# Reading an Interface, One Mutation at a Time: a Nanobody against a DUF2226 Protein

The target is a DUF2226 domain-containing protein from Stygiolobus; the sequence shown may be only one of its domains. The binder is a nanobody of 115 residues. Both chains are numbered sequentially as shown, not by an antibody scheme.

Target sequence: MVELKNDERIFRFVMKFIELREKLGDNLIKVTLEENKNEIVVYVRDKVDFTIDSVKFKSIKEELKEKLTQINGVRKVIFEENKVKVFVDKIYPELFETVSVTVYEIGKEFGEEIEWEIEEIT

Starting binder sequence: EVQLVESGGGLVQTGDSLRLSCAASGSSGRFKEMAWFRQAPGKQRELVARVKSDGGTGYADFAKVRFTISRDTAKQTVYLQMSSLRPEDTAVYYCAVYYGYRLYWGQGTQVTVSS

Predicted structure:
């Protein structure tokens, strides 16, 4: 019974992954199963406008925007094709490193290498 | 371990030019960004100029016209050409490199501009 449950869970996970890949296309980054909450987590590039029961969506762009705009000194965050641009009043070492670490940690969570730039507002 | 050695600082007069150099070593990887910062007495260390591995540059407002940053990727060296120097440019100038997700710093080189 335990072995059958594990195989069934893996099979359902694989089938859900295939379905989500079809539905999301290039927006899909990865899918994970959060065992302690019995929840599927779907990592995407752009926020989706729909919900799926027992599925939590995480958007890399929404996470970047949320976390970066909370940093003292950050005024604006813009997404370009392959990078995120962070606009600040003035580039101080501490601010630069806080932005760098924030981007790095989000990239690690999503399994993505995130290109970014920091610029001073003119 | 990343090591940075600045050189080229000194005492100059208003209107003079000066070229700072910074040699970086101790990394088998490429530095994504190299930069110059400066710190005047009683002030926060501030960006002067930066250059990315693709050659893209950025400058603080006070530096846009008078200073030029460049890098020699083969030597892992960054330069700051300073022209039309003013007494307010007096500071310790620090080389910085962005590697991994952190900044690494040299010991600094003093630039003093007399009137």

Everything below, structures and binding outcomes alike, is computed, not measured in a laboratory.

The site on the target combines a helix (P93, F96, E97, S100, V101, Y104), a strand rich in acids (W116, E117, I118, E119, E120) and a loop (K90, I91, Y92). In the starting model, the binder's CDR3 lies along the helix: Y98 rests on F96, S100 and W116, Y101 on V101 and Y104, and L103 on P93, F96 and E97. From CDR2, R50 and K52 face the strand. The framework residues F37, Q44, R45, E46, L47 and W105 cover P93 and the loop.

Each variant is compared with the reference, meaning the best design so far. At first, that is the starting binder. Try to guess each outcome before reading it.

Variant 1. Y98K + Y101G + R102H + L103I rewrites much of CDR3. In the reference, Y98 also hydrogen-bonds with the target's S100 and W116, the backbones of Y101 and L103 bond to S100 and E97, and R102 only grazes E97. The effect of these four mutations on predicted binding, judged against the reference, is a large reduction. The model finds no dependable placement for the new side chains. One likely factor is K98, whose charge suits the target's aromatic F96 and W116 poorly. The reference stays.

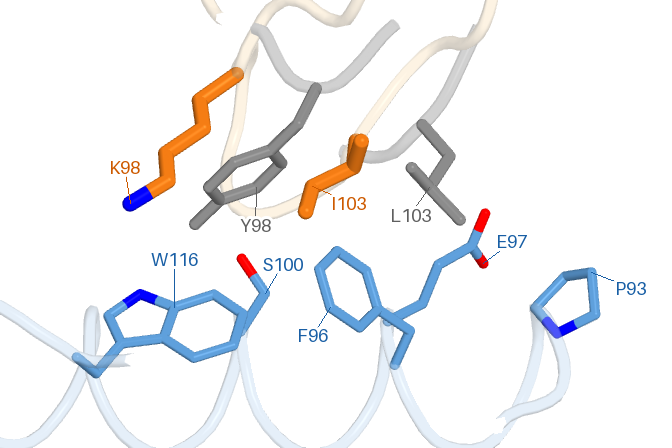
Close-up of Y98K and L103I near the target's P93, F96, E97, S100 and W116, with the old side chain in gray, the new one in orange and target residues in blue. Here and below, any dashes link polar atoms that lie close in one sampled model; the description keeps to bonds found in a majority of the models.

Variant 2. Y59F + Y101F removes two hydroxyl groups. Y59, in CDR2, has no lasting contact with the target; Y101 covers V101 and Y104. What this variant does to predicted binding, relative to the reference, is essentially nothing. F101 keeps every contact of Y101, including the backbone bond to S100, and F59 just grazes E120. The hydroxyl of Y101 probably contributes little. The reference is unchanged.

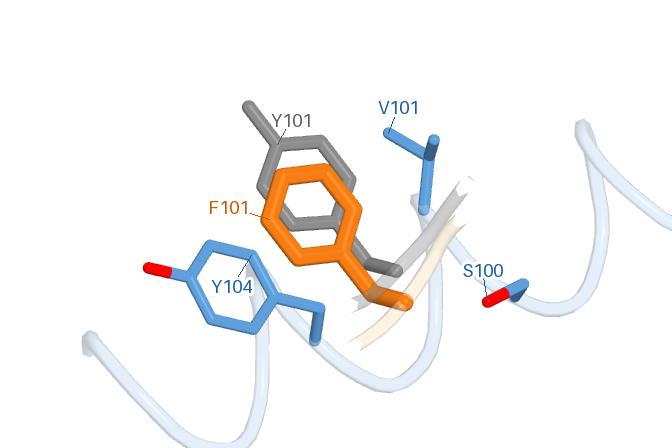
Close-up of Y101F beside the target's S100, V101 and Y104.

Variant 3. E33W + Y59F + Y98N + Y101F keeps the previous pair and adds two mutations. E33, in CDR1, grazes the target's F96, while Y98 makes the contacts described above. The computed outcome is a binder likely looser than the reference. W33 now leans on F96, but N98 only skims F96 and S100, and R50 loses its packing against I118. Since Y59F + Y101F alone is predicted neutral, suspicion falls on the other two; asparagine, small and polar, offers little to F96 and W116. The reference remains in place.

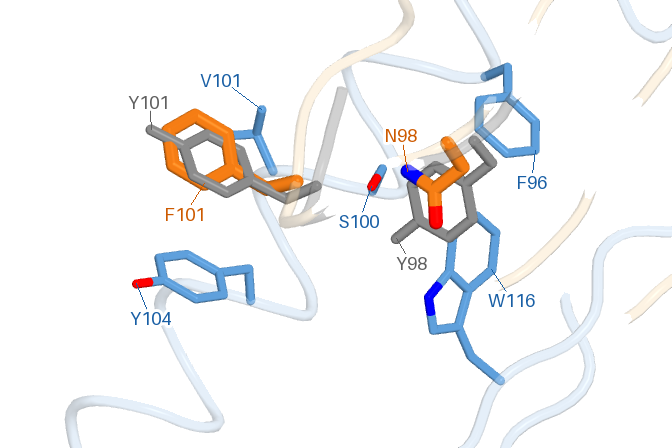
Close-up of Y98N and Y101F near the target's F96, S100, V101, Y104 and W116.

Variant 4. Let's talk about K32S + Y101S. K32, in CDR1, lightly touches the target's E113 and E115, and Y101 covers V101 and Y104. The pair is predicted to hurt binding badly. No trustworthy pose emerges, so the new contacts cannot be read. Serine at 101 is probably too small and polar to cover V101 and Y104 as tyrosine does. The reference carries on.

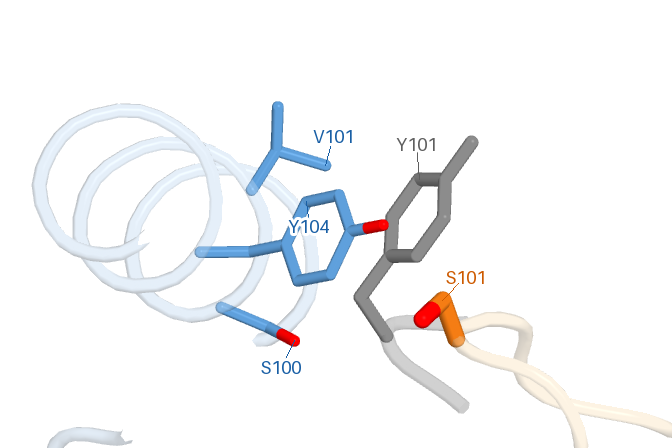
Close-up of Y101S beside the target's S100, V101 and Y104.

Variant 5. R30I + K32Y + T57L + Y98L makes four positions more hydrophobic. R30 and T57 have no steady target contact, K32 grazes E113 and E115, and Y98 both packs and hydrogen-bonds. Given these mutations, the model would expect binding that is unaltered. L98 still covers F96 and W116 but loses the hydrogen bonds; Y32, I30 and L57 find no steady partner. Elsewhere, K52 gains a salt bridge with E119, R102 settles on E97, and D54 comes near the like-charged E117. Leucine's oily surface may make up for the lost bonds. The reference stays as it was.

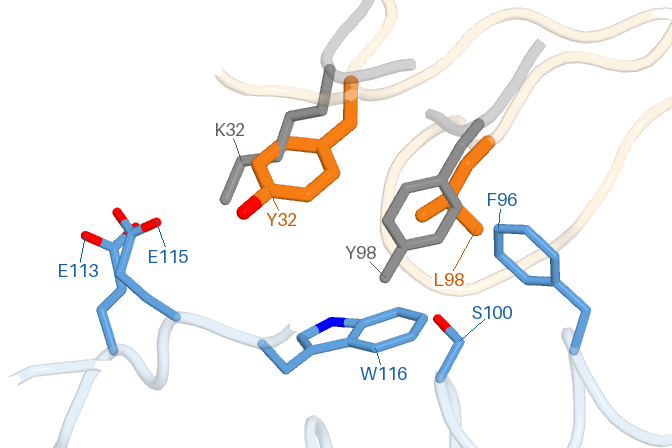
Close-up of K32Y and Y98L near the target's F96, S100, E113, E115 and W116.

Variant 6. K32Y + R50F + Y59H + Y98L reuses two of those mutations. The new ones are at Y59, which has no steady contact, and R50, whose side chain hydrogen-bonds to the backbone of the target's I118 and packs there. Carrying these four, the binder is predicted to bind far worse than the reference. The modelled pose is too uncertain to interpret. As K32Y and Y98L both appear in the neutral variant 5, R50F and Y59H are the likelier culprits; phenylalanine's side chain cannot hydrogen-bond to I118. The reference holds.

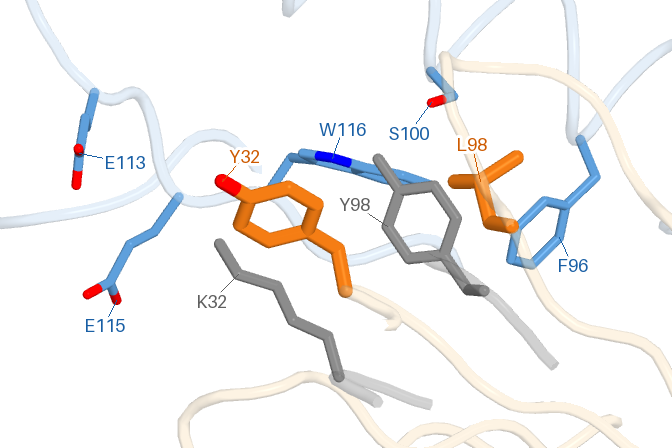
Close-up of K32Y and Y98L, two of the four mutations, near the target's F96, S100, E113, E115 and W116.

Variant 7. G100Q + Y101P alters the tip of CDR3. G100 has no steady contact, while Y101 covers V101 and Y104 and bonds to S100 through its backbone. The effect of the pair on predicted binding, judged against the reference, is a clear improvement. Q100 now rests on Y104, and P101 preserves all of the old contacts at its position. The added reach of Q100 plausibly helps, though the two mutations are not tested apart. This variant becomes the reference, with Q100 and P101 carried forward.

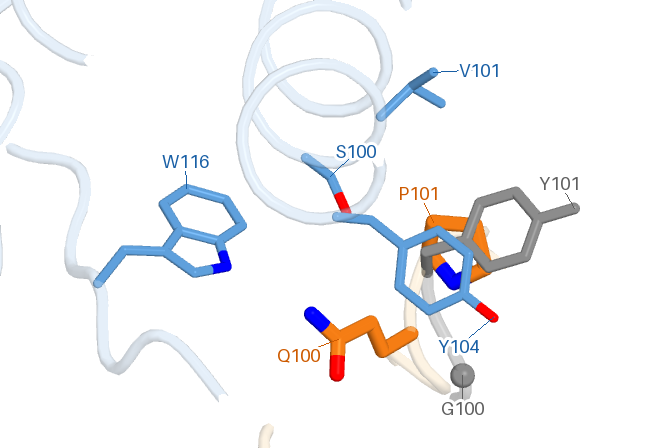
Close-up of G100Q and Y101P near the target's S100, V101, Y104 and W116.

Variant 8. R50F + K52R changes both basic residues of CDR2. R50's side chain bonds to the backbone of I118, and K52 forms a salt bridge with E117. What this variant does to predicted binding, relative to the reference, is reduce it. F50 has no steady target contact; R52 lies against E117, but no salt bridge is seen. The lost hydrogen bond at 50 is a likely reason. The reference keeps R50 and K52.

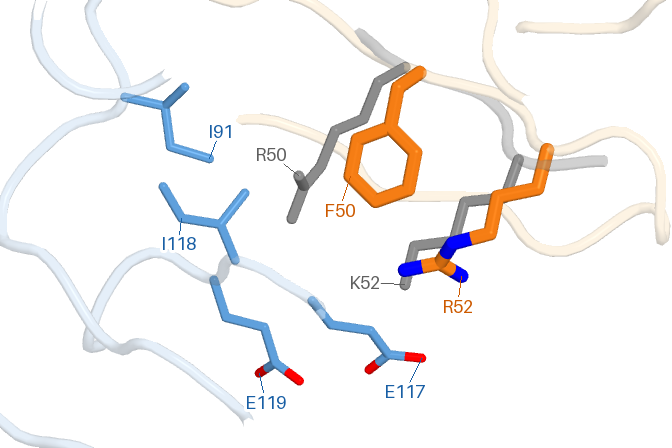
Close-up of R50F and K52R near the target's I91, E117, I118 and E119.

Variant 9. Y98V + P101Y trims position 98 and returns 101 to its original tyrosine. Y98 contacts F96, S100 and W116; P101 contacts S100, V101 and Y104. The computed outcome is a binder likely much looser than the reference. V98 reaches only F96, and Y101 misses V101. Q100 leaves Y104 and L103 loses its backbone bond to E97, although K32 gains a bond to the backbone of W116. Valine is probably too short to span F96 and W116. The reference is retained.

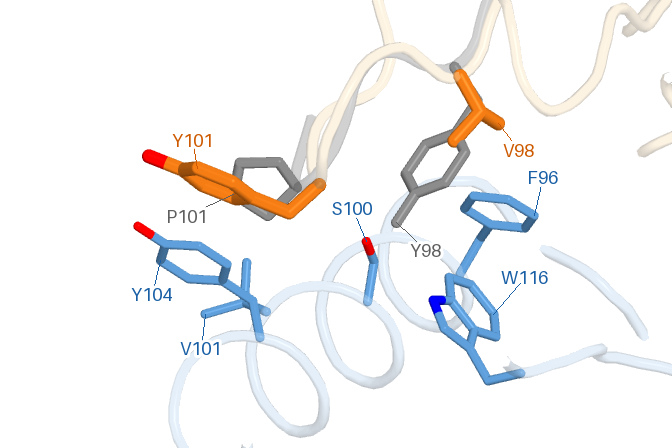
Close-up of Y98V and P101Y near the target's F96, S100, V101, Y104 and W116.

Variant 10. Let's talk about Y98N + P101I + R102E + L103R. The old residues line the target's helix, with R102 skimming E97 and S100, and L103 on P93, F96 and E97. Together these mutations are predicted to hurt binding severely. The model gives no pose firm enough to show new contacts. E102 would probably be repelled by the like-charged E97, though four mutations at once leave the blame shared. The reference does not move.

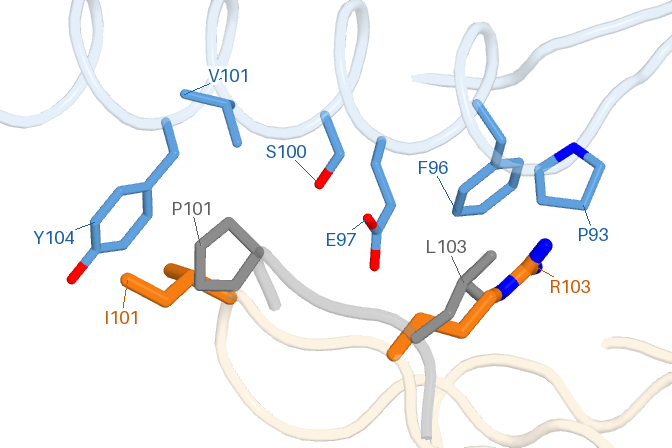
Close-up of P101I and L103R laid onto the earlier design's pose, near the target's P93, F96, E97, S100, V101 and Y104.

Variant 11. E33V + Y98Q + P101V + L103K again changes several CDR3 residues. E33 has no steady contact in this reference; the other three old residues hold the helix as before. Given these mutations, the model would expect binding that is greatly diminished. Again, no reliable arrangement appears. K103 would set a charge against the target's nonpolar P93 and F96, a probable mismatch, but its share cannot be isolated. The reference persists.

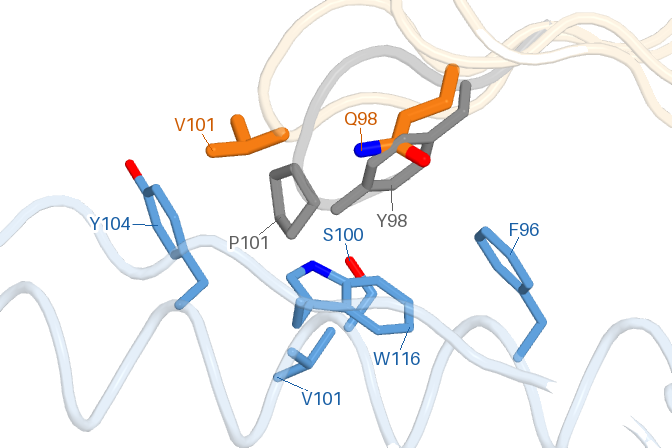
Close-up of Y98Q and P101V laid onto the earlier design's pose, near the target's F96, S100, V101, Y104 and W116.

Variant 12. K52V + Y98T touches one CDR2 and one CDR3 position. K52 has its salt bridge with E117, and Y98 its packing and hydrogen bonds with S100 and W116. Carrying this pair, the binder is predicted to bind far worse than the reference. Its placement on the target is left unresolved. Valine has no charge to pair with E117, which may be part of the cause. Both old residues stay in the reference.

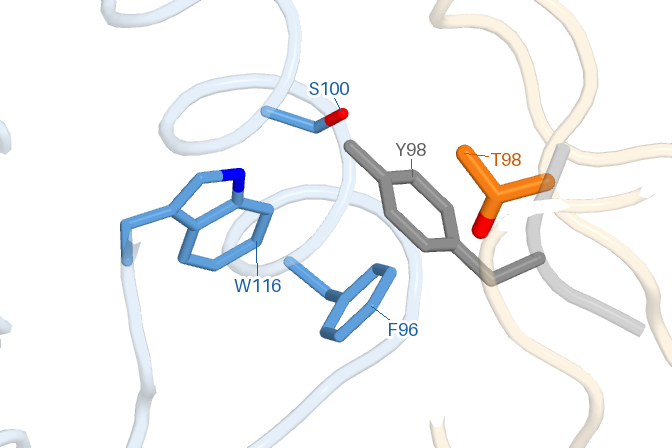
Close-up of Y98T near the target's F96, S100 and W116.

Variant 13. R50L + Q100N shortens two side chains. R50 bonds to the backbone of I118, and Q100 rests on Y104. The effect of the pair on predicted binding, judged against the reference, is a reduction. L50 finds no steady contact, and N100 merely brushes S100 and Y104. Small gains appear elsewhere: E46 packs on K90, L47 forms a backbone bond with I91, and P101 sits on S100. They evidently do not compensate, perhaps because leucine cannot replace arginine's hydrogen bond. The reference stands.

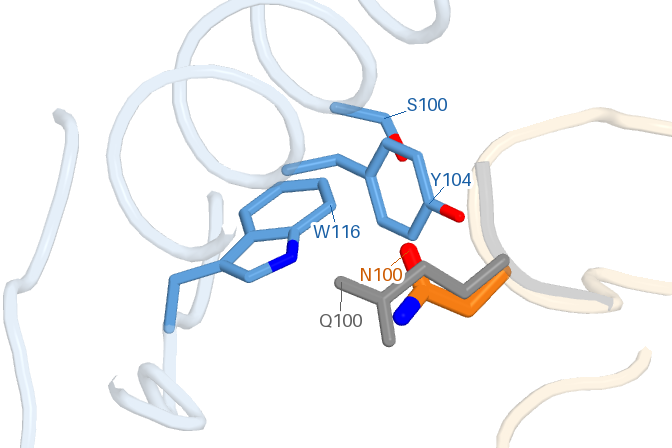
Close-up of Q100N near the target's S100, Y104 and W116.

Variant 14. D54S + Y98L pairs a CDR2 mutation with a leucine already seen at 98. D54 has no steady contact; Y98 has its usual packing and hydrogen bonds. What this variant does to predicted binding, relative to the reference, is improve it. L98 covers F96 and W116. K32 now packs on W116, E33 on F96, and Q100 exchanges its packing on Y104 for a hydrogen bond with W116. Removing D54's negative charge near an acidic strand may help, but the pair is not separated. S54 and L98 join the reference.

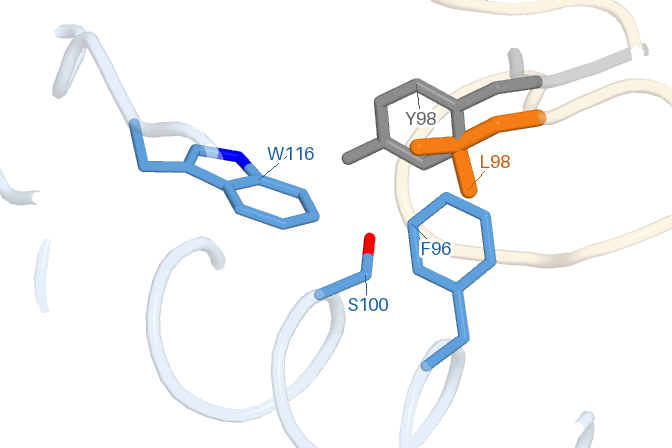
Close-up of Y98L near the target's F96, S100 and W116.

Variant 15. K32H + M34E + Y99L + Q100M spans CDR1 and CDR3. K32 packs on W116 and bonds to its backbone, Q100 hydrogen-bonds with W116, and M34 and Y99 have no steady contact. The computed outcome is a binder likely tighter than the reference. H32 keeps K32's contacts and adds a second hydrogen bond with W116; M100 covers both Y104 and W116. L98 reaches S100, and S54 bonds to E117. In exchange, Q44 leaves Y92, E46 loses its salt bridge with K90, and K52 packs on E117 instead of forming a salt bridge. Methionine's nonpolar side chain plausibly suits the two aromatics, while E34 and L99 touch nothing steadily. All four enter the reference.

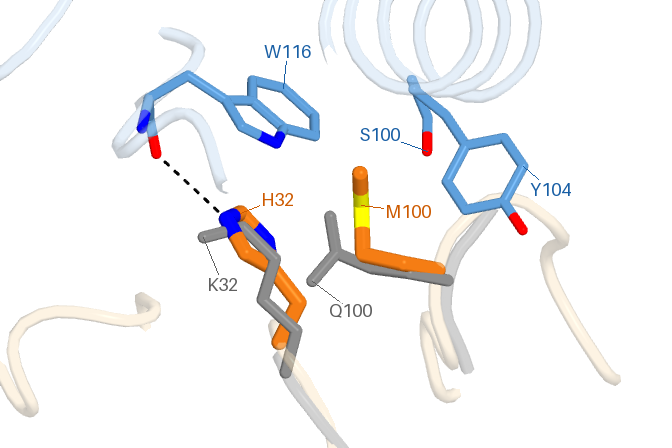
Close-up of K32H and Q100M near the target's S100, Y104 and W116.

Variant 16. Let's talk about L98T + R102P. L98 covers F96, S100 and W116, and R102 packs on E97 and forms a salt bridge with it. The pair is predicted to hurt binding greatly. T98 retains only W116, and P102 has no steady contact. R50 also loses I118 and its salt bridge with E119, and K52 leaves E117. Proline cannot supply the charge that pairs with E97, a likely part of the loss. The reference is kept.

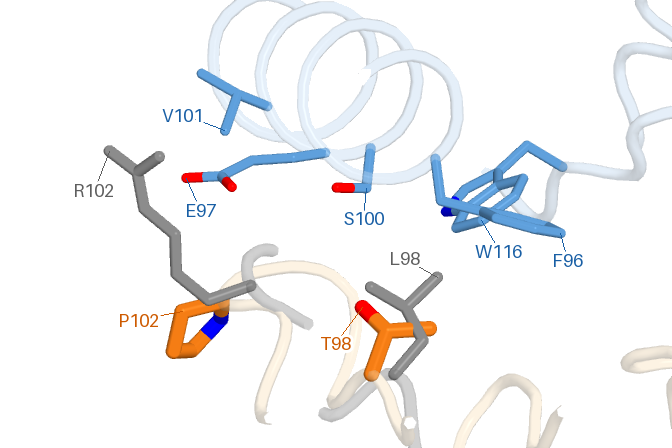
Close-up of L98T and R102P near the target's F96, E97, S100, V101 and W116.

Variant 17. S53D + R102L changes S53, which brushes W116 and E117, and R102, which holds E97. Given these mutations, the model would expect binding that is unaltered. L102 still packs on E97 without the salt bridge, and D53 has no steady contact. K52 regains its salt bridge with E117 while S54 loses its bond there, so gains and losses may roughly cancel. The reference remains variant 15.

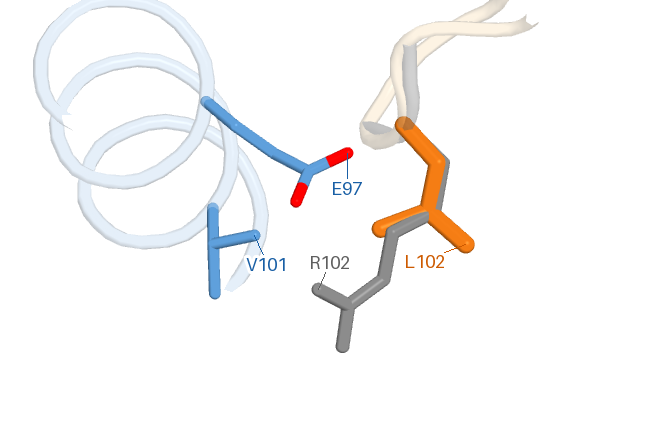
Close-up of R102L near the target's E97 and V101.

Variant 15 is therefore the best design overall, predicted to bind far better than the starting binder. It differs by K32H, M34E, D54S, Y98L, Y99L, G100M and Y101P.

Final binder sequence: EVQLVESGGGLVQTGDSLRLSCAASGSSGRFHEEAWFRQAPGKQRELVARVKSSGGTGYADFAKVRFTISRDTAKQTVYLQMSSLRPEDTAVYYCAVLLMPRLYWGQGTQVTVSS

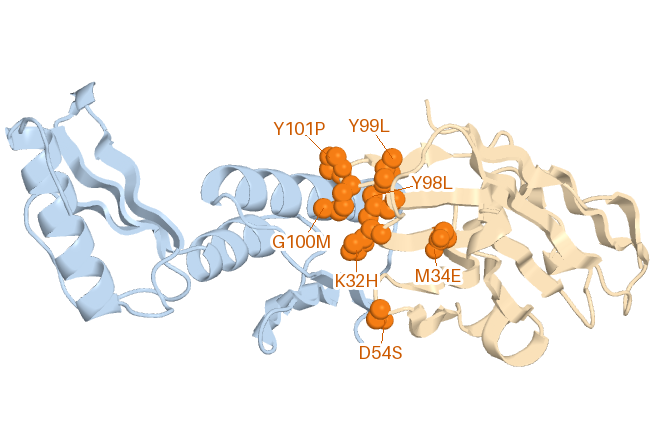
The whole final complex, with the target in pale blue, the binder in pale orange and the side chains that differ from the start as orange spheres.

What does this target want from a binder? The predictions favor a CDR3 that lays nonpolar surface along the helix. Position 98 needs a side chain large enough to cover F96 and W116: tyrosine and leucine serve, while lysine, asparagine, glutamine, valine and threonine appear only in weakened variants, always with companions. Position 100 favors reach toward Y104 and W116, as methionine offers. At 101, proline features in the best designs, and phenylalanine matches tyrosine; glycine and serine are poor bets. Leucine is the safe choice at 103, since every variant that replaces it is predicted to fall sharply. At 102, arginine pairs with E97 and leucine seems tolerable, but glutamate, histidine and proline occur only in losing combinations.

Facing the acidic strand, the predictions favor keeping arginine at 50, where its side chain can bond to I118's backbone, and lysine at 52, near E117 and E119. Serine at 54 and histidine at 32 accompany improvements, though neither is tested alone. Above all, avoid stripping basic residues from the strand side, or placing small, polar or charged side chains against F96 and W116.